User: I want to learn what makes a binder better against one target, the type I site-specific deoxyribonuclease from Staphylococcus, possibly just one domain of it. The binder is a 64-residue minibinder.
Target sequence: MVYQSEFALETEMMEQLKSNGYETVTIRDEQQLLDNFRSILNERHADKLNGHPLTDKEFQRLLTMINGKGIFESARILRDKMSLKRDDESEVYLSFWDTRNWCQNKFQITNQVSVDDTYKARYDVTILINGLPLVQIELKRRGIDINETFNQVMRYRKQNYTGLFHYIQLFIICKYQNNHLYSFEVV
Starting binder sequence: RRRPSSFLRFLLEEIEEQIRLIFEALLSARDSDEDSDDPLVLMREFDFKDGGNDFTVYIILFFF

Computed backbone of the complex, before any changes:
Amino acid sequence: MVYQSEFALETEMMEQLKSNGYETVTIRDEQQLLDNFRSILNERHADKLNGHPLTDKEFQRLLTMINGKGIFESARILRDKMSLKRDDESEVYLSFWDTRNWCQNKFQITNQVSVDDTYKARYDVTILINGLPLVQIELKRRGIDINETFNQVMRYRKQNYTGLFHYIQLFIICKYQNNHLYSFEVV
Amino acid sequence: RRRPSSFLRFLLEEIEEQIRLIFEALLSARDSDEDSDDPLVLMREFDFKDGGNDFTVYIILFFF
């Protein structure tokens, strides 16, 4: 299939991911991102929460514990359980990824996420695991070499690292063009 | 039709393999007392031709 636009390629990618079991969600701003994460966190821990979802204060405390962390502390948060004190002074242990049982994690996809104040992603697909962004996929027409692509990802990571997007581990940059002429690029 | 293009089949398989490797690396991660450092970065490049399109795919993985 010849892709005539970035939109056509993005649409087909979303359809294929959905057909492979990824749940489609719509996330248009940071509040919707947080609401989705909170909902999944409550669902995954329903038994431990004893029928009482996290309160606003409890969720805000959790966000403070996970935001703005360095790379190694973020890894420990994802690997280990987090102890959170509830409003009634009881403790609950929360996990963010099920690192042992792959199929227990919820995988979601969304496109056109717009949570950045300074840079807005266009025609991007985001894969989330349990409501945390994990994979960022960028679809672009060809025009940038490998060094420029790497620098762009590094700037994107630094400029867009607010809140939950700090947890992205994998960037996939797909560049394409319609092949009309032979090109010789390697010897 | 429900069949993906050969490019998208490749990309989906690669995404899932990389996610699995992230999970395995996380399980093997050691505790560290280090402050925030720059991540270790691995970059791979694939060229792929499908249906009259030339694709170049960069996969950039940040390690803990």
């Amino acid at each position: 299939m010849v892709y005539q636009s970035e939109f056509a390629l993005e649409t087909e990618m979303m359809e294929q991911l959905k057909s492979n079991g990824y749940e489609t969600v719509t996330i248009r701003d940071e509040q919707q991102l947080l609401d989705n994460f909170r909902s999944i966190l409550n669902e995954r821990h329903a038994d431990k929460l004893n029928g009482h979802p996290l309160t606003d204060k409890e969720f805000q405390r959790l966000l403070t514990m996970i935001n703005g962390k360095g790379i190694f502390e973020s890894a420990r948060i994802l690997r280990d359980k987090m102890s959170l004190k509830r409003d009634d002074e009881s403790e609950v242990y929360l996990s963010f990824w099920d690192t042992r049982n792959w199929c227990q994690n919820k995988f979601q996809i969304t496109n056109q996420v717009s949570v950045d104040d300074t840079y807005k992603a266009r025609y991007d697909v985001t894969i989330l695991i349990n409501g945390l962004p994990l994979v960022q996929i960028e679809l672009k027409r060809r025009g940038i070499d490998i060094n420029e692509t790497f620098n762009q990802v590094m700037r994107y990571r630094k400029q867009n690292y607010t809140g939950l997007f700090h947890y992205i581990q994998l960037f996939i940059i797909c560049k394409y063009q319609n092949n009309h002429l032979y090109s010789f690029e390697v010897v | 039709r429900r069949r993906p293009s050969s490019f998208l089949r490749f990309l989906l398989e690669e995404i899932e393999e990389q996610i699995r490797l992230i999970f395995e690396a996380l399980l093997s991660a050691r505790d560290s007392d280090e402050d925030s450092d720059d991540p270790l970065v691995l970059m791979r490049e694939f060229d792929f031709k499908d249906g009259g399109n030339d694709f170049t795919v960069y996969i950039i993985l940040f390690f803990f």
How does the starting design sit?

Model: It uses one long helix and a pair of strands. On the helix, Phe7, Leu8, Leu11, Leu12, Ile15, Ile19, Ile22, Phe23 and Leu26 form a greasy stripe against the target, meeting residues such as Met13, Leu17, Trp97, Trp102, Leu134 and Ile172. The binder's second strand pairs with the target strand running from Phe171 to Gln177 through backbone hydrogen bonds, while Phe55, Tyr58, Ile60 and Phe62 add side-chain contacts. Everything said here about structure and binding is inferred by computation; none of it has been observed in an experiment.

User: Start with the loop after the helix. Glu34 lies near the target's Phe72 with only a marginal contact. What does Glu34Lys do?

Model: It is predicted to leave binding about unchanged, so the starting design remains the best design so far. Lys34 is just as marginal beside Phe72. Reversing a charge probably matters little where the side chain has so little to interact with.

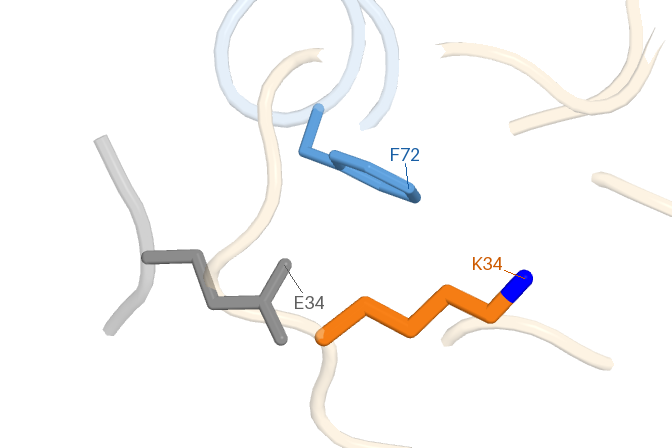
Glu34Lys beside the target's Phe72, with the old side chain in gray, the new one in orange and the target in blue. Throughout, dashed lines are the polar contacts of just the one model drawn; a bond that most other predictions lack is treated as absent in the text.

User: Now the helix. Phe23 sits against the target's Trp97, Thr99, Trp102 and Ile129. What about Phe23Ser?

Model: This change is predicted to impair binding, so the starting design stays in place. Ser23 keeps only the contact with Trp102. The likely reason is that a small, polar side chain can't replace the broad greasy surface of Phe. Phe64 of the binder picks up contacts with Phe72 and Arg79, but they don't make up the predicted loss.

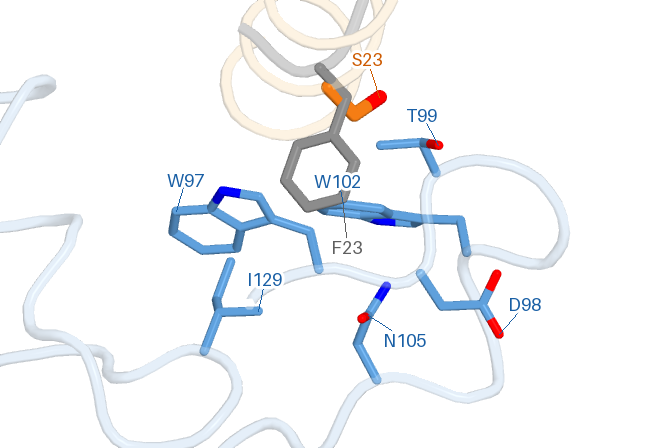
Phe23Ser near the target's Trp97, Asp98, Thr99, Trp102, Asn105 and Ile129.

User: Ala29, in the loop just past the helix, makes a backbone hydrogen bond to the target's Arg79. What follows from Ala29Gly?

Model: Predicted binding is about the same, and the best design so far doesn't change. Gly29 comes near Arg79 but no longer holds that hydrogen bond. Asn53, on the binder's second strand, also loses its bond to the backbone of Tyr3, while Leu11 gains a contact with Cys174. The contacts alone don't show why these shifts come out even.

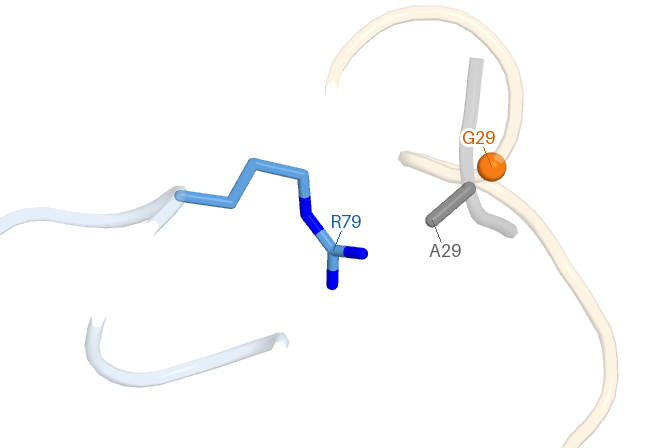
Ala29Gly near the target's Arg79.

User: On the second strand, Phe55 touches the target's Tyr3, Cys174 and Tyr176. How does Phe55Leu fare against the starting design?

Model: It brings a predicted loss and is not kept. Leu55 still meets Tyr176 but gives up Tyr3 and Cys174. Leu is greasy too, so the likely shortfall is size and the missing aromatic ring. Some contacts made by other binder residues also shift, so position 55 may not account for the whole loss.

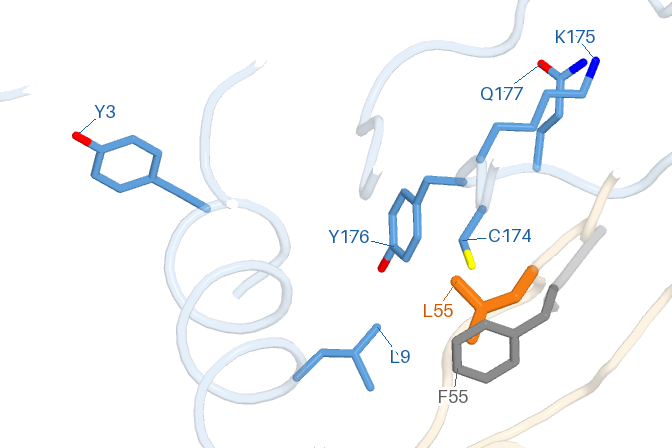
Phe55Leu near the target's Tyr3, Leu9, Cys174, Lys175, Tyr176 and Gln177.

User: Back on the helix, Ile22 rests against the target's Leu134 and Gln169. Does Ile22Leu, a swap between side chains of equal size, make a difference?

Model: Yes, it is predicted to impair binding, and Ile22 stays. Leu22 meets the same two target residues, so its own contacts don't explain the result. Nearby, Ile19 loses Leu134 and Phe23 loses Thr99. The different branching may disturb how the helix fits, but that is only a possibility.

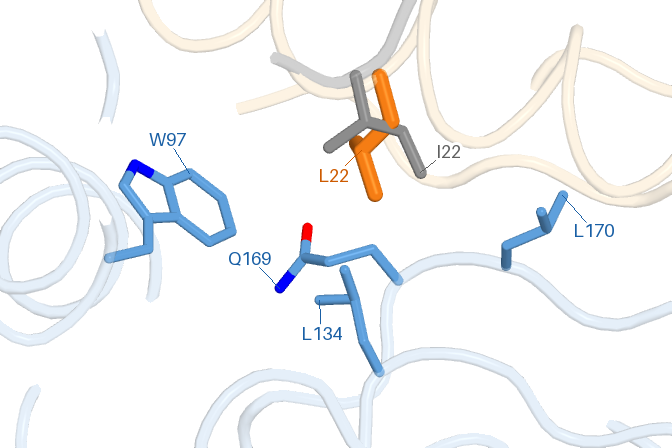
Ile22Leu near the target's Trp97, Leu134, Gln169 and Leu170.

User: Phe7, near the start of the helix, contacts the target's Cys174. What does Phe7Leu do?

Model: The candidate has a predicted loss relative to the best design so far, which remains the starting design. Leu7 still reaches Cys174, but it is smaller and lacks the ring, so it probably fills the site less well. Other contacts come and go: Glu16 gains a hydrogen bond to Tyr22, while Pro4 loses Gln16 and Phe23 loses Thr99.

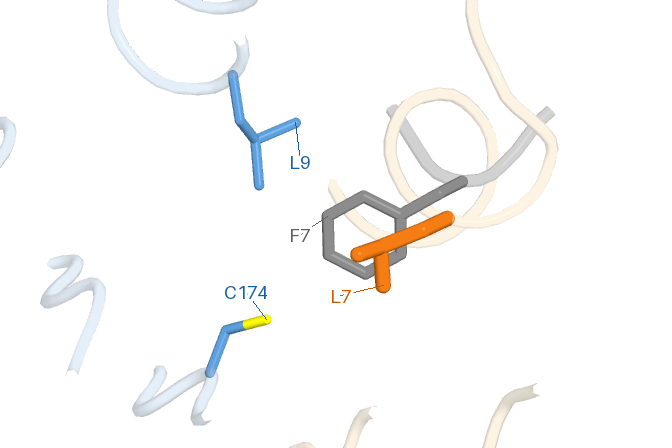
Phe7Leu near the target's Leu9 and Cys174.

User: Asp54 is on the second strand. Its backbone pairs with the target's Gln177, and it also touches Asn179. What happens with Asp54Leu?

Model: Predicted binding barely moves, and the starting design is retained. Leu54 keeps the backbone pairing with Gln177 but loses the contact with Asn179. Since any residue can offer that backbone pairing, the side chain here may matter less.

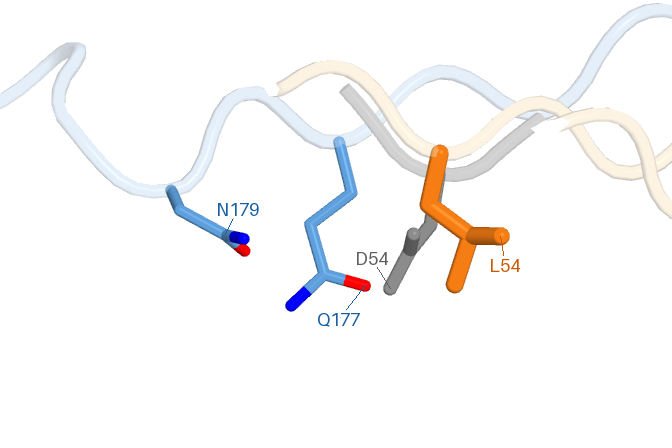
Asp54Leu near the target's Gln177 and Asn179.

User: Met43, on the first strand, sits against the target's Ile146 and Phe150. What does Met43Ile change?

Model: Very little: the candidate is predicted to bind about as well as the best design so far, which stays as it is. Ile43 touches the same two residues. Both side chains are greasy, which probably suits this patch equally well.

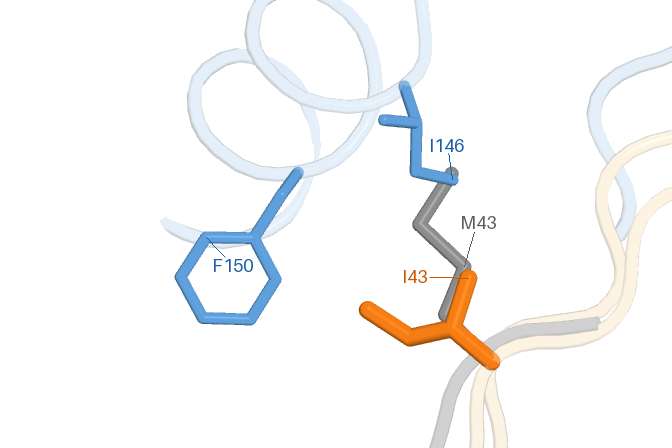
Met43Ile near the target's Ile146 and Phe150.

User: In the middle of the helix, Ile15 contacts the target's Ile172. How does Ile15Tyr compare?

Model: It is predicted to impair binding severely, so Ile15 is kept. Tyr15 gains a hydrogen bond to Tyr22 and touches Tyr22 and Ile127, yet it loses Ile172. A larger side chain with a polar hydroxyl is probably a poor match for a spot that held a compact, greasy one. Farther away, Asn53 loses its contacts with Met1, Val2 and Tyr3, so the disturbance isn't confined to position 15.

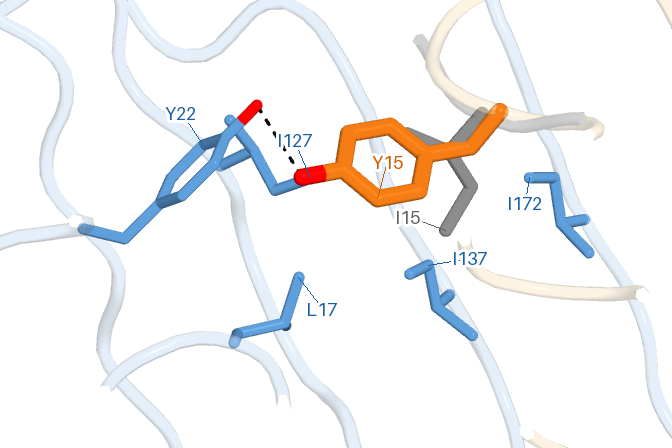
Ile15Tyr near the target's Leu17, Tyr22, Ile127, Ile137 and Ile172.

User: Return to Ala29, whose backbone bonds to the target's Arg79 in the starting design. What if the change is Ala29Lys?

Model: Predicted binding is again about level, and Ala29 remains. Lys29 has only slight contact with Phe72 and Arg79, and the backbone hydrogen bond is gone. Lys and Arg are both positively charged, so a strong attraction between them isn't expected. As with Gly29, losing the bond to Arg79 brings no clear predicted penalty.

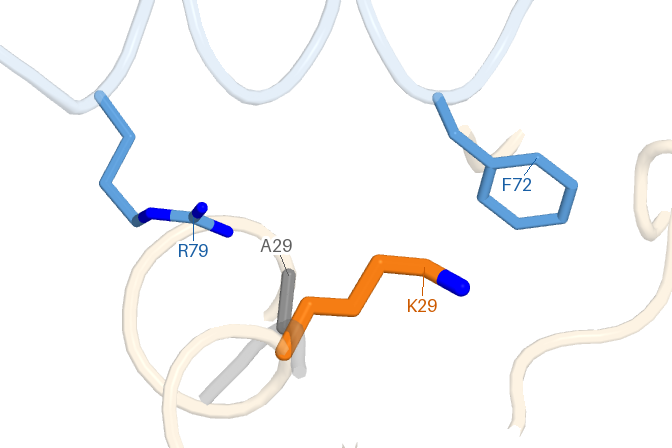
Ala29Lys near the target's Phe72 and Arg79.

User: And Phe23 once more, with its contacts to the target's Trp97, Thr99, Trp102 and Ile129. Does Phe23Val behave differently from the Ser version?

Model: No, this candidate also shows a predicted loss, and the starting design still stands. Val23 keeps Trp102 alone, just as Ser23 does. Because Val is greasy, polarity can't be the whole story; the lost size and aromatic ring are the likelier common cause.

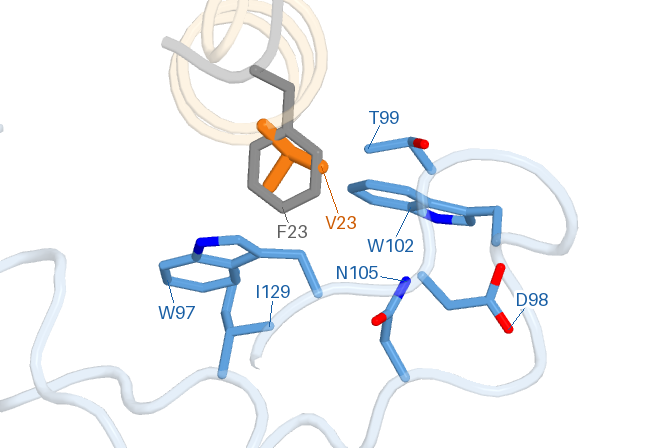
Phe23Val near the target's Trp97, Asp98, Thr99, Trp102, Asn105 and Ile129.

User: Leu12, on the helix, contacts the target's Leu17. What does Leu12Ile do?

Model: It is predicted to improve binding, and it becomes the best design so far, so Ile12 is carried forward. Ile12 keeps Leu17 and adds Gln16. The branched side chain probably suits this spot a little better while staying greasy. Other contacts shift too: Leu8 gains Leu9 and Ile15 gains Ile137, whereas Asn53 loses Val2 and Tyr3.

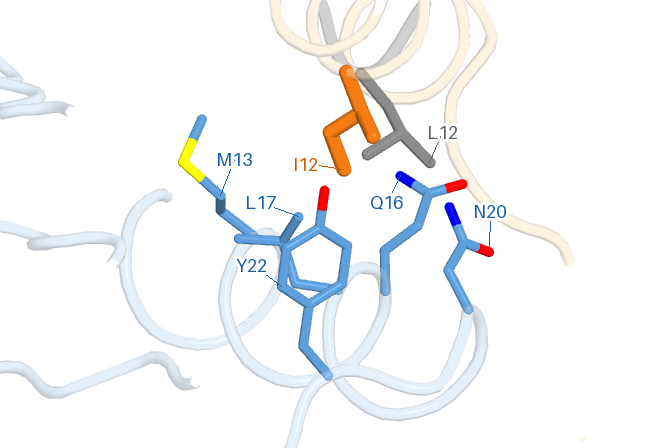
Leu12Ile near the target's Met13, Gln16, Leu17, Asn20 and Tyr22.

User: With Ile12 in place, look at Leu27, near the end of the helix, where it touches the target's Thr99. What about Leu27Arg?

Model: This change brings a further predicted gain over the Ile12 design, so Arg27 is carried forward as well. Its side chain makes a hydrogen bond to the backbone of Thr99 and contacts both Thr99 and Arg100. The added polar contact is a plausible reason, even though Arg27 lies close to the like-charged Arg100, which could cost something. Elsewhere, the binder's Arg2 forms a salt bridge with the target's Glu12, so the gain may not all come from position 27.

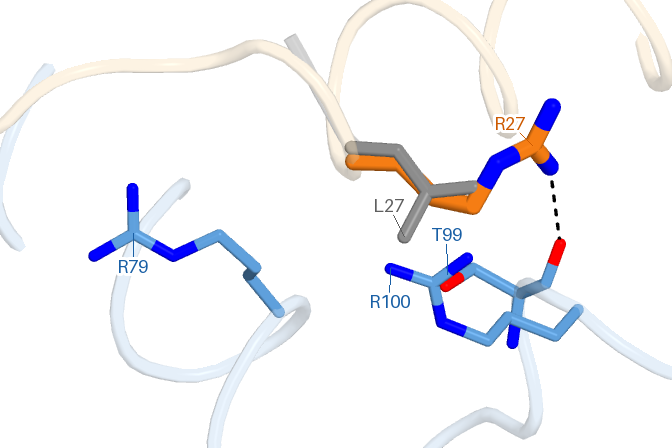
Leu27Arg near the target's Arg79, Thr99 and Arg100.

User: Now both changes are in the background. Ile60, on the second strand, contacts the target's Val153 and pairs through its backbone with Phe171. What does Ile60Gln do?

Model: It is predicted to impair binding, and the design with Ile12 and Arg27 remains the best. Gln60 keeps the backbone pairing but loses Val153. A polar side chain is probably a poor substitute for a greasy one here. Leu26 and Ala29 also lose contacts, which may add to the predicted loss.

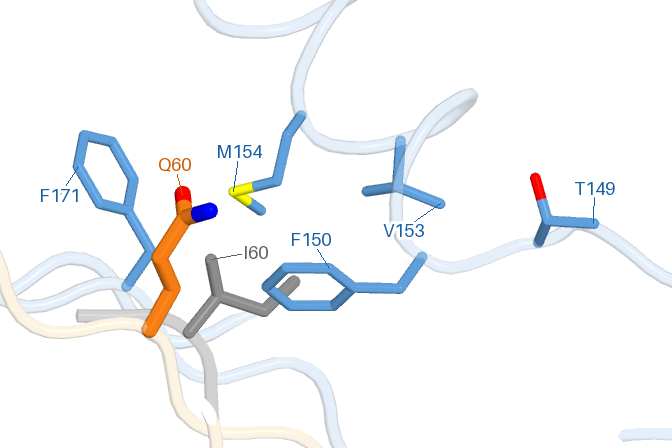
Ile60Gln near the target's Thr149, Phe150, Val153, Met154 and Phe171.

User: Last, Ser5 lies in the loop before the helix and hydrogen-bonds to the target's Tyr3. How does Ser5Arg compare with the current best?

Model: Predicted binding is about the same, so Ser5 stays. Arg5 has no lasting contact with the target, and the salt bridge between Arg2 and the target's Glu12 disappears as well. Why these losses carry no clear predicted cost isn't evident from the contacts.

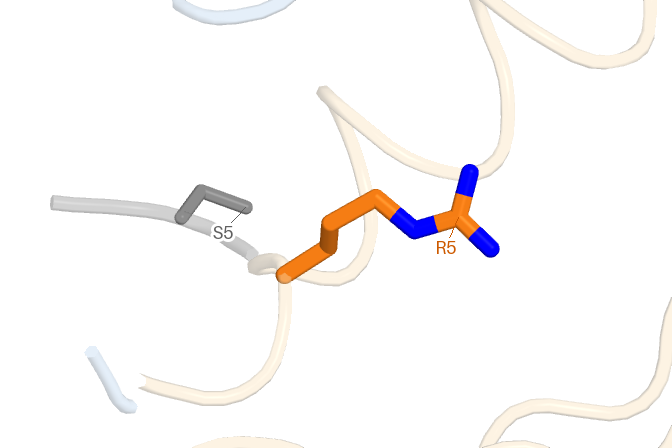
Ser5Arg in the loop before the helix, with no target residue close enough to be drawn.

User: Which design finishes on top, and what does this target want from a binder?

Model: The best overall is the starting design with two changes, Leu12Ile and Leu27Arg, and it is predicted to bind better than the start.
Final binder sequence: RRRPSSFLRFLIEEIEEQIRLIFEALRSARDSDEDSDDPLVLMREFDFKDGGNDFTVYIILFFF

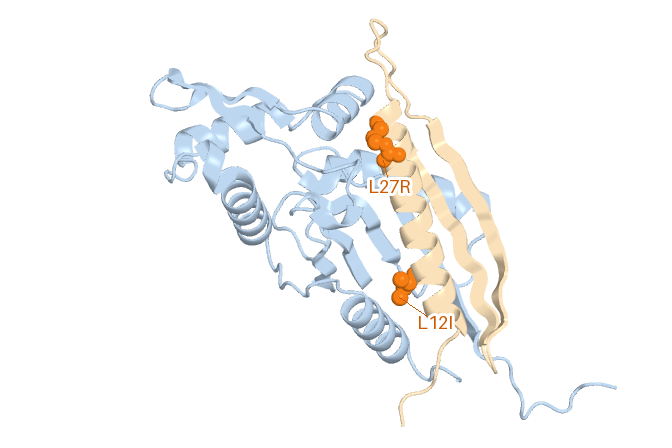
The whole final complex, with the target in pale blue, the binder in pale orange and the side chains that differ from the start as orange spheres.

The predictions favor a helix with a well-fitted greasy face. Position 23 wants a large aromatic side chain among Trp97, Thr99, Trp102 and Ile129, since both Ser and Val fall short. Phe is also favored over Leu at positions 7 and 55, near Cys174 and Tyr176. Position 15 favors compact Ile over Tyr, and position 22 favors Ile over Leu, though the contacts don't explain the latter. At position 12, Ile does better than Leu beside Gln16 and Leu17.

On the second strand, backbone pairing isn't enough everywhere: position 60 appears to need a greasy side chain against Val153, while position 54 accepts either Asp or Leu. Position 43 accepts Met or Ile near Ile146 and Phe150.

At the helix end, position 27 favors Arg, which can reach the backbone of Thr99, though other contacts shifted with that change. Positions 5, 29 and 34 look tolerant of the changes tried, so they offer less leverage. The main things to avoid are shrinking the aromatic anchors, putting a polar side chain at position 60 and forcing a bulky Tyr into position 15.